# An antibody interface with an SH3b domain from Sorangium cellulosum

The target is an SH3b domain-containing protein from Sorangium cellulosum, represented by what may be a single domain. Its binding site combines strands and loops rich in aromatic side chains. The binder is an antibody Fv, numbered sequentially along each chain.

Target sequence: MTNGAINAACADSLTLRSSPGGATIGTMYTGPYNGISKFYVASTDKNGWSYGYSYSLGSWGYAMAYYLTTSYGESGTPGQIGYNYACYRSDGTGRGGGIG

Starting antibody: VH: DVQLQESGPSLVKPSQTLSLTCSVTGDSIRADIWSWIRKFPGNRLEYMGYVDFNGDTYYNPSLKSRISITRDTSKNQYYLDLNSVTTEDTATYYCANVALQYWGQGTLVTVSA VL: DIVLTQSPATLSVTPGNSVSLSCRASQSVSVLLHWYQQKSHESPRLLIKYSSTRASGIPSRFSGSGSGTDFTLSINSVETEDFGMYFCQQNSPETRTFGGGTKLEIK

In silico complex, binder last:
């Protein structure tokens, strides 16, 4: 997770919340059909909640910083043959995949 | 306390480029994502697009070949260019943040020969 | 893309009565549906965000409900200042669309 930058939501699904640990606003999906869900991080609190903007949900909110990373890449168009993506969290765990 | 103000010509001839400026005060434009919206005669609203934190853009597909949204962070302004206008582009144009919470007052642009 | 269909197009009401405005999405938008009021010669004003949360400064006579595809804006005891246009709006990925609007007018 990097403050002041566009991060990837590096999880198959990551919940956007109205407050740290609070009510669900929506879910960000990352995978071969949705591509990488992007989340601009404005700030992150001491408990690991990042406040930011979800591009897929069109909404500000809170997401768990653990799943947010600037270590990501993609090639091709999500949902089409030839698409590939990868992202890596700070502990080296990650997601990746593609179509075709 | 964020305020937005549209400026630009009120009359544009067909085939010309419609160019508008949104001036933002009360916060840095680097702190949000900034949008253009228009309202046609008959009260239909159309979201036109945005410019994000990196200066990357999203454009409504119906406008993609004609629209350009840019920003100048040193002037705290962002801009709309709409090319090859026709009378169907006559509308009130608004600037707003991407959450559509803060809106400018709107500026009527008439496209007429 | 997602189409938002608002009904009715025009709603005539006597002040003091209550009304409900409908917005239907062509596919699910979860709770990511917002309501705007626009009076003559004014900019749109956010009323309800995320289907049911009143924006700051909005009177309690305004309320919203729904999820998925069917959404309702309710106005209890309509006041004369409430007449104008009402739009629903959704923020699906890379697309933002507005409904066609409901005009609330005096009966």
């Amino acid at each position: 997770m990097t403050n002041g930058a566009i991060n990837a939501a590096c999880a198959d699904s990551l919940t956007l919340r109205s407050s740290p640990g609070g009510a669900t606003i929506g879910t960000m999906y990352t995978g071969p059909y949705n591509g990488i869900s992007k989340f601009y991080v404005a700030s992150t609190d001491k408990n690991g909640w990042s406040y930011g903007y979800s591009y897929s949900l069109g909404s500000w909110g809170y997401a768990m910083a653990y799943y947010l990373t600037t270590s990501y890449g993609e090639s091709g168009t999500p949902g089409q043959i030839g698409y590939n993506y990868a992202c890596y969290r700070s502990d080296g765990t990650g997601r990746g995949g593609g179509i075709g | 306390d964020v305020q937005l103000q549209e400026s630009g010509p009120s009359l544009v001839k067909p085939s010309q480029t419609l160019s508008l400026t949104c001036s933002v005060t009360g916060d840095s434009i680097r702190a949000d994502i900034w949008s253009w919206i228009r309202k046609f005669p008959g009260n239909r609203l159309e979201y036109m697009g945005y410019v994000d934190f990196n200066g990357d853009t999203y454009y409504n597909p119906s406008l993609k070949s004609r629209i350009s949204i840019t920003r100048d962070t040193s002037k705290n302004q962002y801009y709309l260019d709409l090319n090859s206008v026709t009378t169907e582009d006559t509308a009130t144009y608004y600037c707003a943040n991407v959450a559509l919470q803060y809106w400018g007052q709107g500026t009527l642009v008439t496209v007429s020969a | 893309d997602i189409v938002l269909t608002q009904s009715p197009a025009t709603l005539s009401v006597t002040p003091g009565n209550s009304v409900s405005l409908s917005c239907r999405a062509s596919q699910s938008v979860s709770v990511l549906l917002h309501w705007y009021q626009q009076k003559s010669h004014e900019s749109p004003r956010l009323l309800i965000k995320y289907s049911s949360t009143r924006a700051s400064g909005i009177p309690s006579r305004f309320s919203g409900s729904g999820s998925g595809t069917d959404f309702t804006l309710s106005i209890n005891s309509v006041e004369t200042e409430d007449f104008g246009m009402y739009f629903c709006q959704q923020n699906s990925p890379e697309t933002r669309t507005f409904g066609g609007g409901t005009k609330l007018e005096i009966k």

Initially, the heavy chain meets target Y40, Y53 and W60 on the strands and Y55 in a loop, while the light chain covers target I25, Y53 and S56 to S59. All structures and outcomes here are computed, and none has been checked by experiment. Each round modifies the best design so far and is compared with it.

## Contacts along target Y55 to W60

Round 1 makes heavy-chain D52F in CDR-H2, and predicted binding is much weaker. The aspartate packs against target Y55 and hydrogen-bonds to it, whereas the variant has no reliable pose. Phenylalanine is larger and cannot accept that bond, and either difference could be responsible.

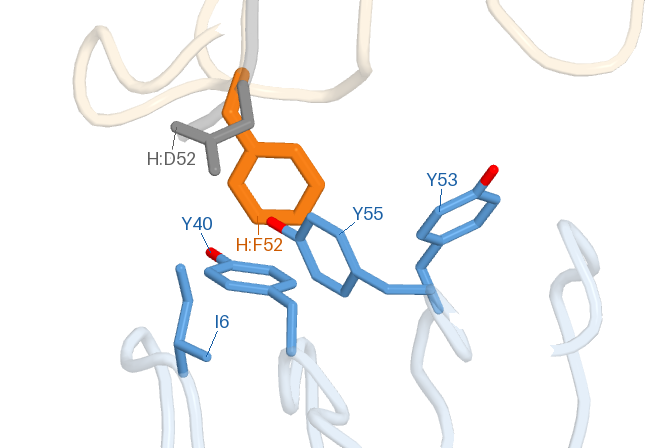
Heavy-chain D52F overlaid on the earlier pose near target Y40, Y53 and Y55, with the old side chain gray, the new one orange and target residues blue. Dashes in these pictures mark polar contacts in a single prediction; the text goes by what most predictions agree on, which may be fewer bonds.

Light-chain L32A, in CDR-L1, ranks far worse in round 2. The leucine makes a hydrophobic contact with target L57, and with alanine the complex cannot be modelled confidently. A methyl group is probably too short to maintain the contact.

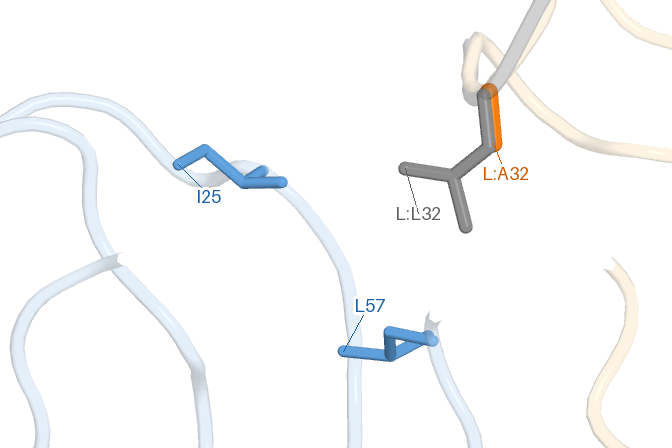
Light-chain L32A overlaid on the earlier pose, with target I25 and L57.

In round 3, light-chain N91V in CDR-L3 is expected to reduce affinity sharply. The asparagine rests on target G58 and hydrogen-bonds to its backbone. Valine yields no dependable pose, perhaps because its branched, nonpolar side chain cannot satisfy an exposed backbone group.

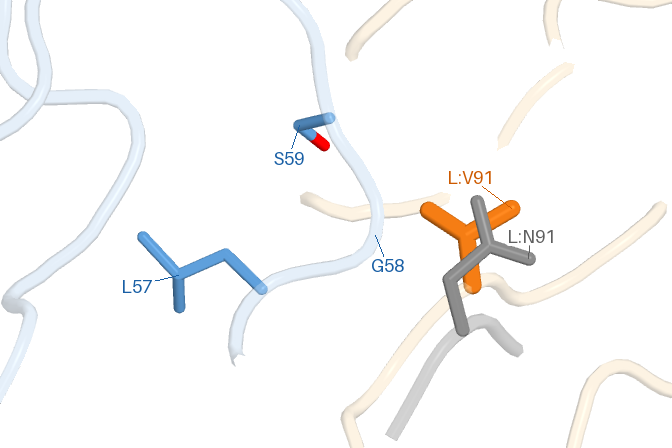
Light-chain N91V beside target L57, G58 and S59.

Round 4 introduces heavy-chain A99E in CDR-H3, which ranks much worse. The alanine only grazes target W60, yet replacing it leaves the pose uncertain. So light a contact explains little, although there may be no room here for a long, charged side chain.

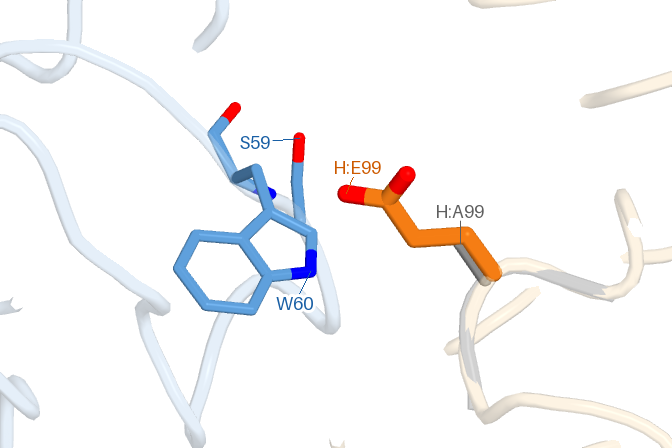
Heavy-chain A99E overlaid on the earlier pose, with target S59 and W60.

## The aromatic patch and target L57

Round 5 combines heavy-chain F53E and V98I with light-chain R96H, and predicted binding is far weaker. Beforehand, heavy-chain F53 (CDR-H2) lies against target Y40 and W60, while target Y53 receives packing from heavy-chain V98 (CDR-H3) and a hydrogen bond from light-chain R96 (CDR-L3). No credible pose remains. Placing a charge among aromatic rings or shortening the hydrogen-bond donor could each be costly, but the substitutions cannot be separated.

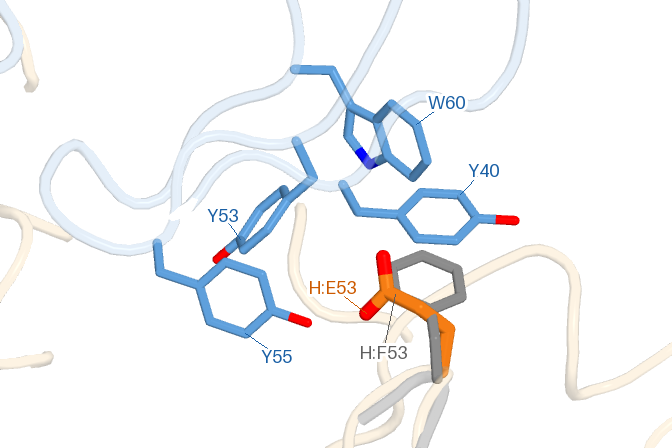
Heavy-chain F53E overlaid on the earlier pose, with target Y40, Y53, Y55 and W60.

Heavy-chain I33V in CDR-H1, the substitution of round 6, is expected to reduce affinity greatly. Isoleucine contacts both target Y53 and Y55, but valine gives no well-defined complex. The loss of just one carbon suggests that these rings need a closely fitted partner.

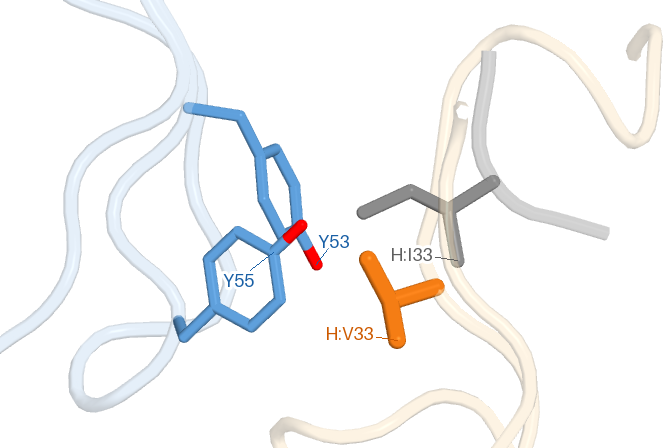
Heavy-chain I33V beside target Y53 and Y55.

Round 7 tests light-chain L32Y, and it ranks far worse. The leucine's contact with target L57 gives way to an unresolved pose. Tyrosine offers ample hydrophobic surface, but its rigid, flat ring may suit this space less well than a branched aliphatic group.

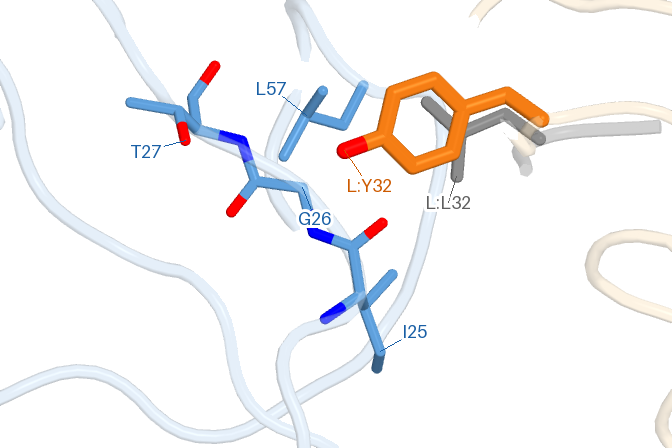
Light-chain L32Y overlaid on the earlier pose, with target I25, G26, T27 and L57.

With heavy-chain F53L and light-chain S30Y and E94M, round 8 gives much weaker predicted binding. Light-chain S30 (CDR-L1) and E94 (CDR-L3) merely brush target I25 and Y55, respectively, and the variant cannot be placed reliably. Losing the phenylalanine ring against target Y40 and W60 is a plausible cause, though either light-chain substitution could contribute.

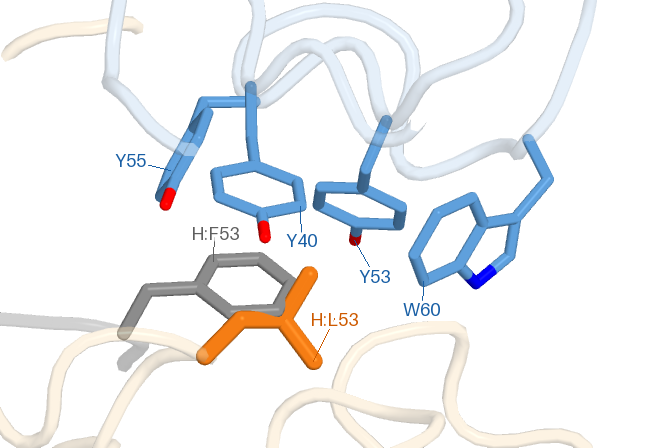
Heavy-chain F53L among target Y40, Y53, Y55 and W60.

Light-chain L32R ranks far worse in round 9. Arginine brings a charge to the nonpolar contact with target L57, and no convincing pose emerges. Together with the alanine and tyrosine results, this suggests that leucine's size, shape and hydrophobicity suit the position.

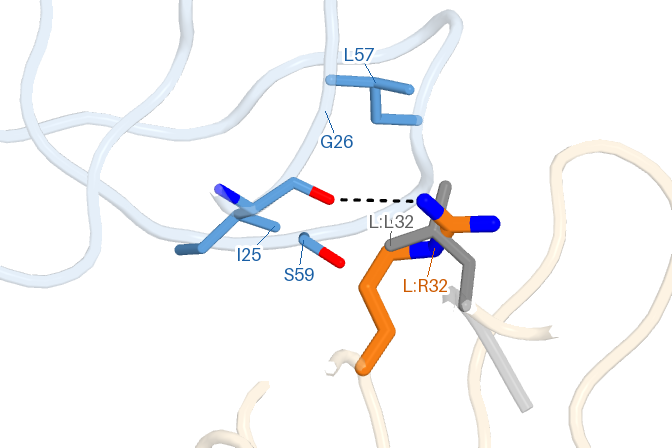
Light-chain L32R near target I25, G26, L57 and S59.

Round 10 makes heavy-chain Y50F in CDR-H2, which is expected to reduce affinity substantially. The tyrosine packs against target Y55, while the phenylalanine variant lacks a trustworthy pose. Because the ring is retained and the hydroxyl has no identified bond to the target, the contacts do not explain this result. The starting design remains the best design so far.

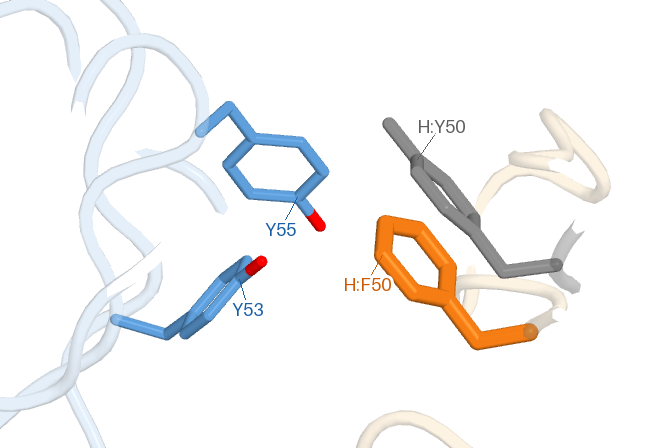
Heavy-chain Y50F beside target Y53 and Y55.

## CDR-L3, CDR-H1 and their target partners

Round 11 combines light-chain S51A, N91S and P93Q, and predicted binding is much stronger. The pose shifts. Light-chain S91 hydrogen-bonds to the backbone of target S56, where the asparagine had engaged G58. Light-chain Q93 exchanges the proline's packing on target S56 for packing on P78 and hydrogen bonds to the backbones of Y33 and P78. Light-chain position 51, in CDR-L2, has no persistent target contact before or after.

Elsewhere, the heavy-chain A31 backbone bonds to target W60, heavy-chain D32 gains packing and a hydrogen bond with target Y53, and light-chain Y50 loses its bond to target S59. Glutamine's long, polar side chain seems well suited to bridging two target loops, but no single substitution can be credited. All three are carried forward.

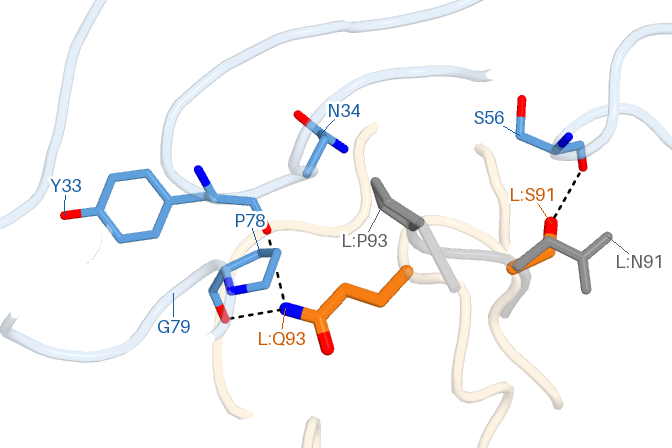
Light-chain P93Q and N91S near target Y33, N34, S56, P78 and G79, with the old binder overlaid on the new pose.

In round 12, heavy-chain A31L and D32P together with light-chain S91T rank far worse. The original residues hydrogen-bond to target W60, Y53 and S56, respectively, and the variant has no secure pose. Proline removes the carboxylate and constrains CDR-H1, while leucine and threonine add bulk. Any of these changes could disturb the bonds.

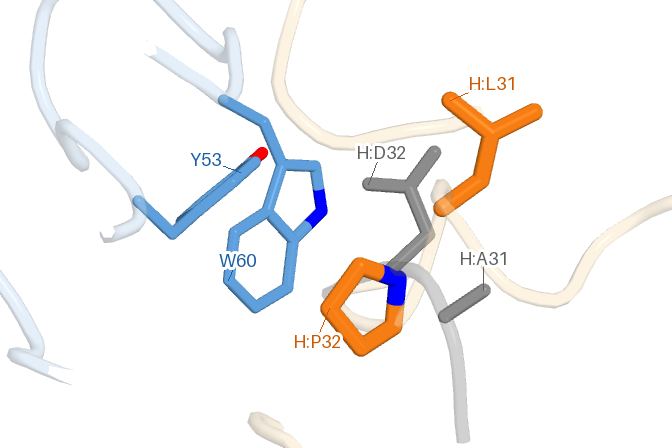
Heavy-chain D32P and A31L beside target Y53 and W60.

Light-chain S92I in CDR-L3 is expected to enhance affinity in round 13. Serine hardly reaches target N34, whereas isoleucine packs against both N34 and Y29, probably filling space beside the tyrosine ring. New hydrogen bonds join heavy-chain N54 to the target G4 backbone, light-chain Q27 to target N34, and light-chain S30 to target Y29. Although heavy-chain D32 no longer packs on target Y53, this becomes the best design so far.

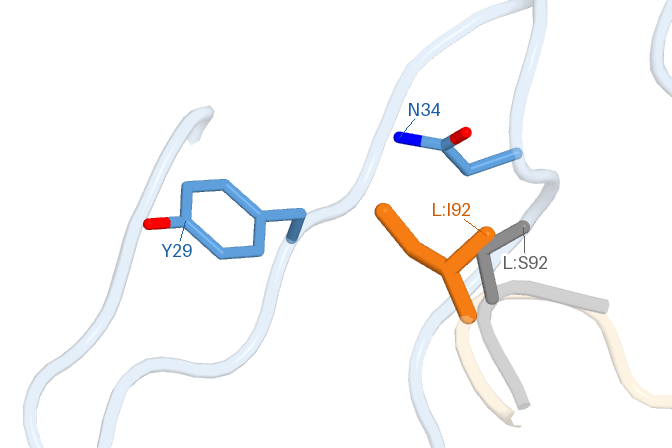
Light-chain S92I beside target Y29 and N34.

## The flanks of the site and the loops between them

Round 14 places N54H in the heavy-chain CDR-H2, and the design ranks worse. Histidine preserves the asparagine's bond to the target G4 backbone and its packing on I6, and it also reaches target Y40. However, the bond between light-chain Q27 and target N34 disappears. The larger ring may nudge the antibody enough that a local gain costs a contact elsewhere.

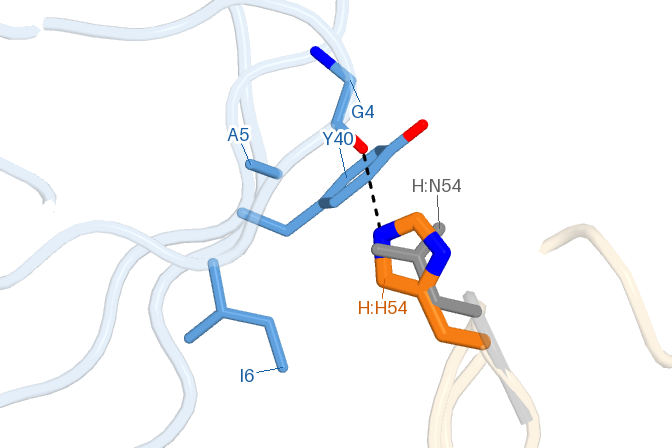
Heavy-chain N54H near target G4, A5, I6 and Y40.

Predicted binding is far weaker after light-chain Y50F in round 15. This CDR-L2 tyrosine now packs on target L57 and hydrogen-bonds to its backbone, whereas phenylalanine keeps no stable target contact. Heavy-chain N54 and light-chain Q27 lose their bonds to target G4 and N34, and heavy-chain A99 stops packing on target G58. The hydroxyl therefore appears to anchor the ring and help position the whole interface.

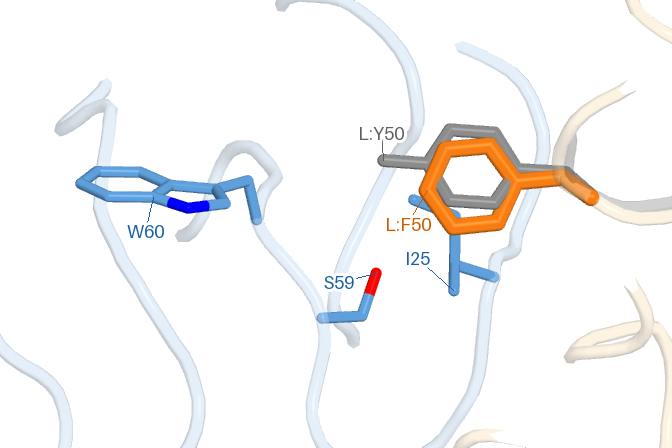
Light-chain Y50F near target I25, S59 and W60, with the old binder overlaid on the new pose.

Round 16 joins heavy-chain I33L with light-chain S28T and L32Y, and the result ranks much worse. Heavy-chain L33 still contacts target Y53 and Y55, while light-chain position 28 (CDR-L1) loses its faint contact with target N34. Light-chain Y32 retains the leucine's packing on target Y29 and L57, gives up S56, and gains packing and a backbone hydrogen bond at T27.

Heavy-chain D32, Y50 and F53 gain contacts with target Y53, K38 and Y55, respectively. Against this, heavy-chain N54 and light-chain Q27 and S91 lose their bonds to target G4, N34 and S56. The tyrosine may be displacing the interface, consistent with round 7, but its effect is not isolated here.

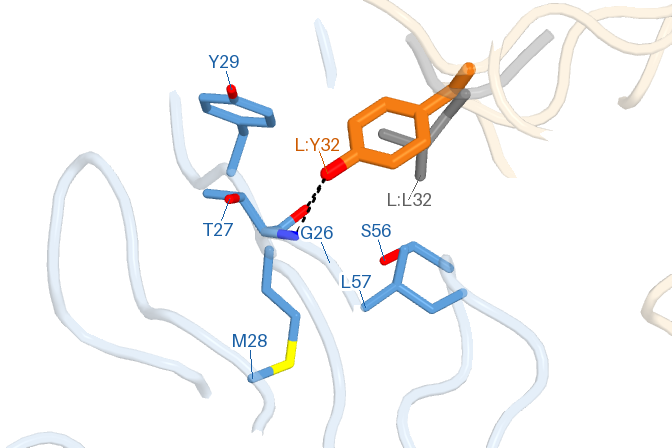
Light-chain L32Y among target T27, Y29, S56 and L57.

Heavy-chain I33V and F53P with light-chain Q93L are expected to reduce affinity steeply in round 17. The first two trim side chains that cover target Y40, Y53, Y55 and W60. The third removes the amide that bonds to the target Y33 and P78 backbones. No reliable pose is found, and although I33V was unfavorable alone in the starting design, its share here is unknown.

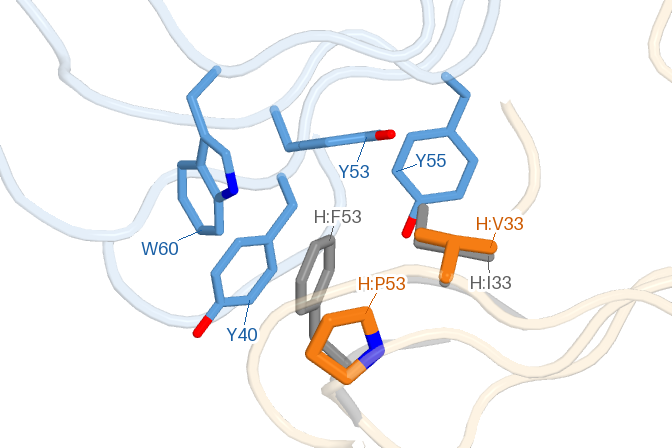
Heavy-chain F53P and I33V overlaid on the earlier pose, with target Y40, Y53, Y55 and W60.

Round 18 makes light-chain S30Q in CDR-L1, and predicted binding is stronger. Serine both packs on target Y29 and hydrogen-bonds to it, while glutamine keeps only the packing. The longer side chain might cover the ring better, but the contacts do not clearly account for the gain. The substitution is retained.

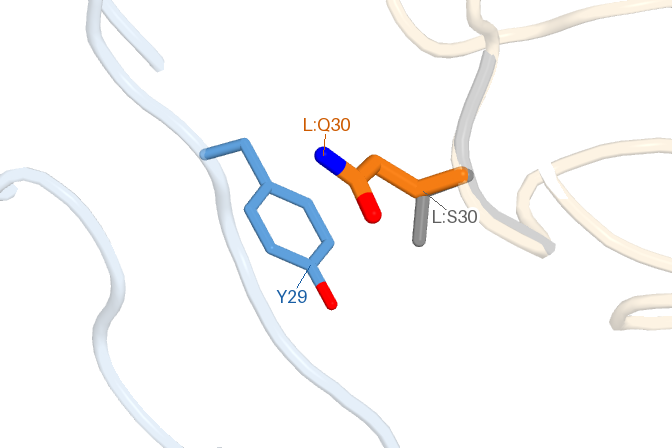
Light-chain S30Q beside target Y29.

## The interface as a whole

The round 18 design is the best overall, ranking far better than the start with a confidently predicted interface. It carries light-chain S30Q, S51A, N91S, S92I and P93Q, and its heavy chain is unchanged.

Final antibody: VH: DVQLQESGPSLVKPSQTLSLTCSVTGDSIRADIWSWIRKFPGNRLEYMGYVDFNGDTYYNPSLKSRISITRDTSKNQYYLDLNSVTTEDTATYYCANVALQYWGQGTLVTVSA VL: DIVLTQSPATLSVTPGNSVSLSCRASQSVQVLLHWYQQKSHESPRLLIKYASTRASGIPSRFSGSGSGTDFTLSINSVETEDFGMYFCQQSIQETRTFGGGTKLEIK

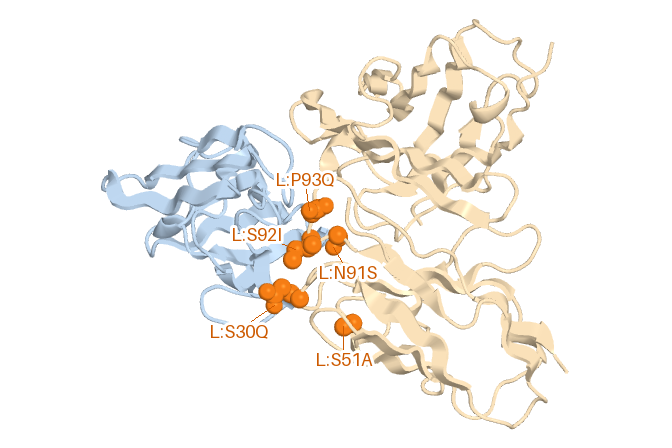
The final complex, with the target pale blue, the binder pale orange and side chains that differ from the start as orange spheres.

Against target Y40, Y53, Y55 and W60, the predictions favor closely fitted hydrophobic and aromatic side chains, supplied by heavy-chain I33, Y50, F53 and V98. Heavy-chain D32 and D52 add hydrogen bonds to target Y53 and Y55. Target L57 is best served by leucine at light-chain 32 and tyrosine at light-chain 50, and target Y29 by packing from light-chain I92 and Q30.

Exposed target backbone calls for polar partners: heavy-chain N54 for G4, light-chain S91 for S56, light-chain R96 for Y55, and light-chain Q93 for Y33 and P78. Light-chain E94 also forms a salt bridge with target K38, although that pairing is not tested separately.

The predictions disfavor shortening heavy-chain I33, removing the hydroxyl from Y50 in either chain, and replacing light-chain L32 with a small, aromatic or positively charged residue. They also argue against phenylalanine at heavy-chain 52, histidine at heavy-chain 54, glutamate at heavy-chain 99 and valine at light-chain 91. Overall, they favor preserving the fit at the aromatic patch while extending light-chain contacts toward target Y29, Y33, N34 and P78.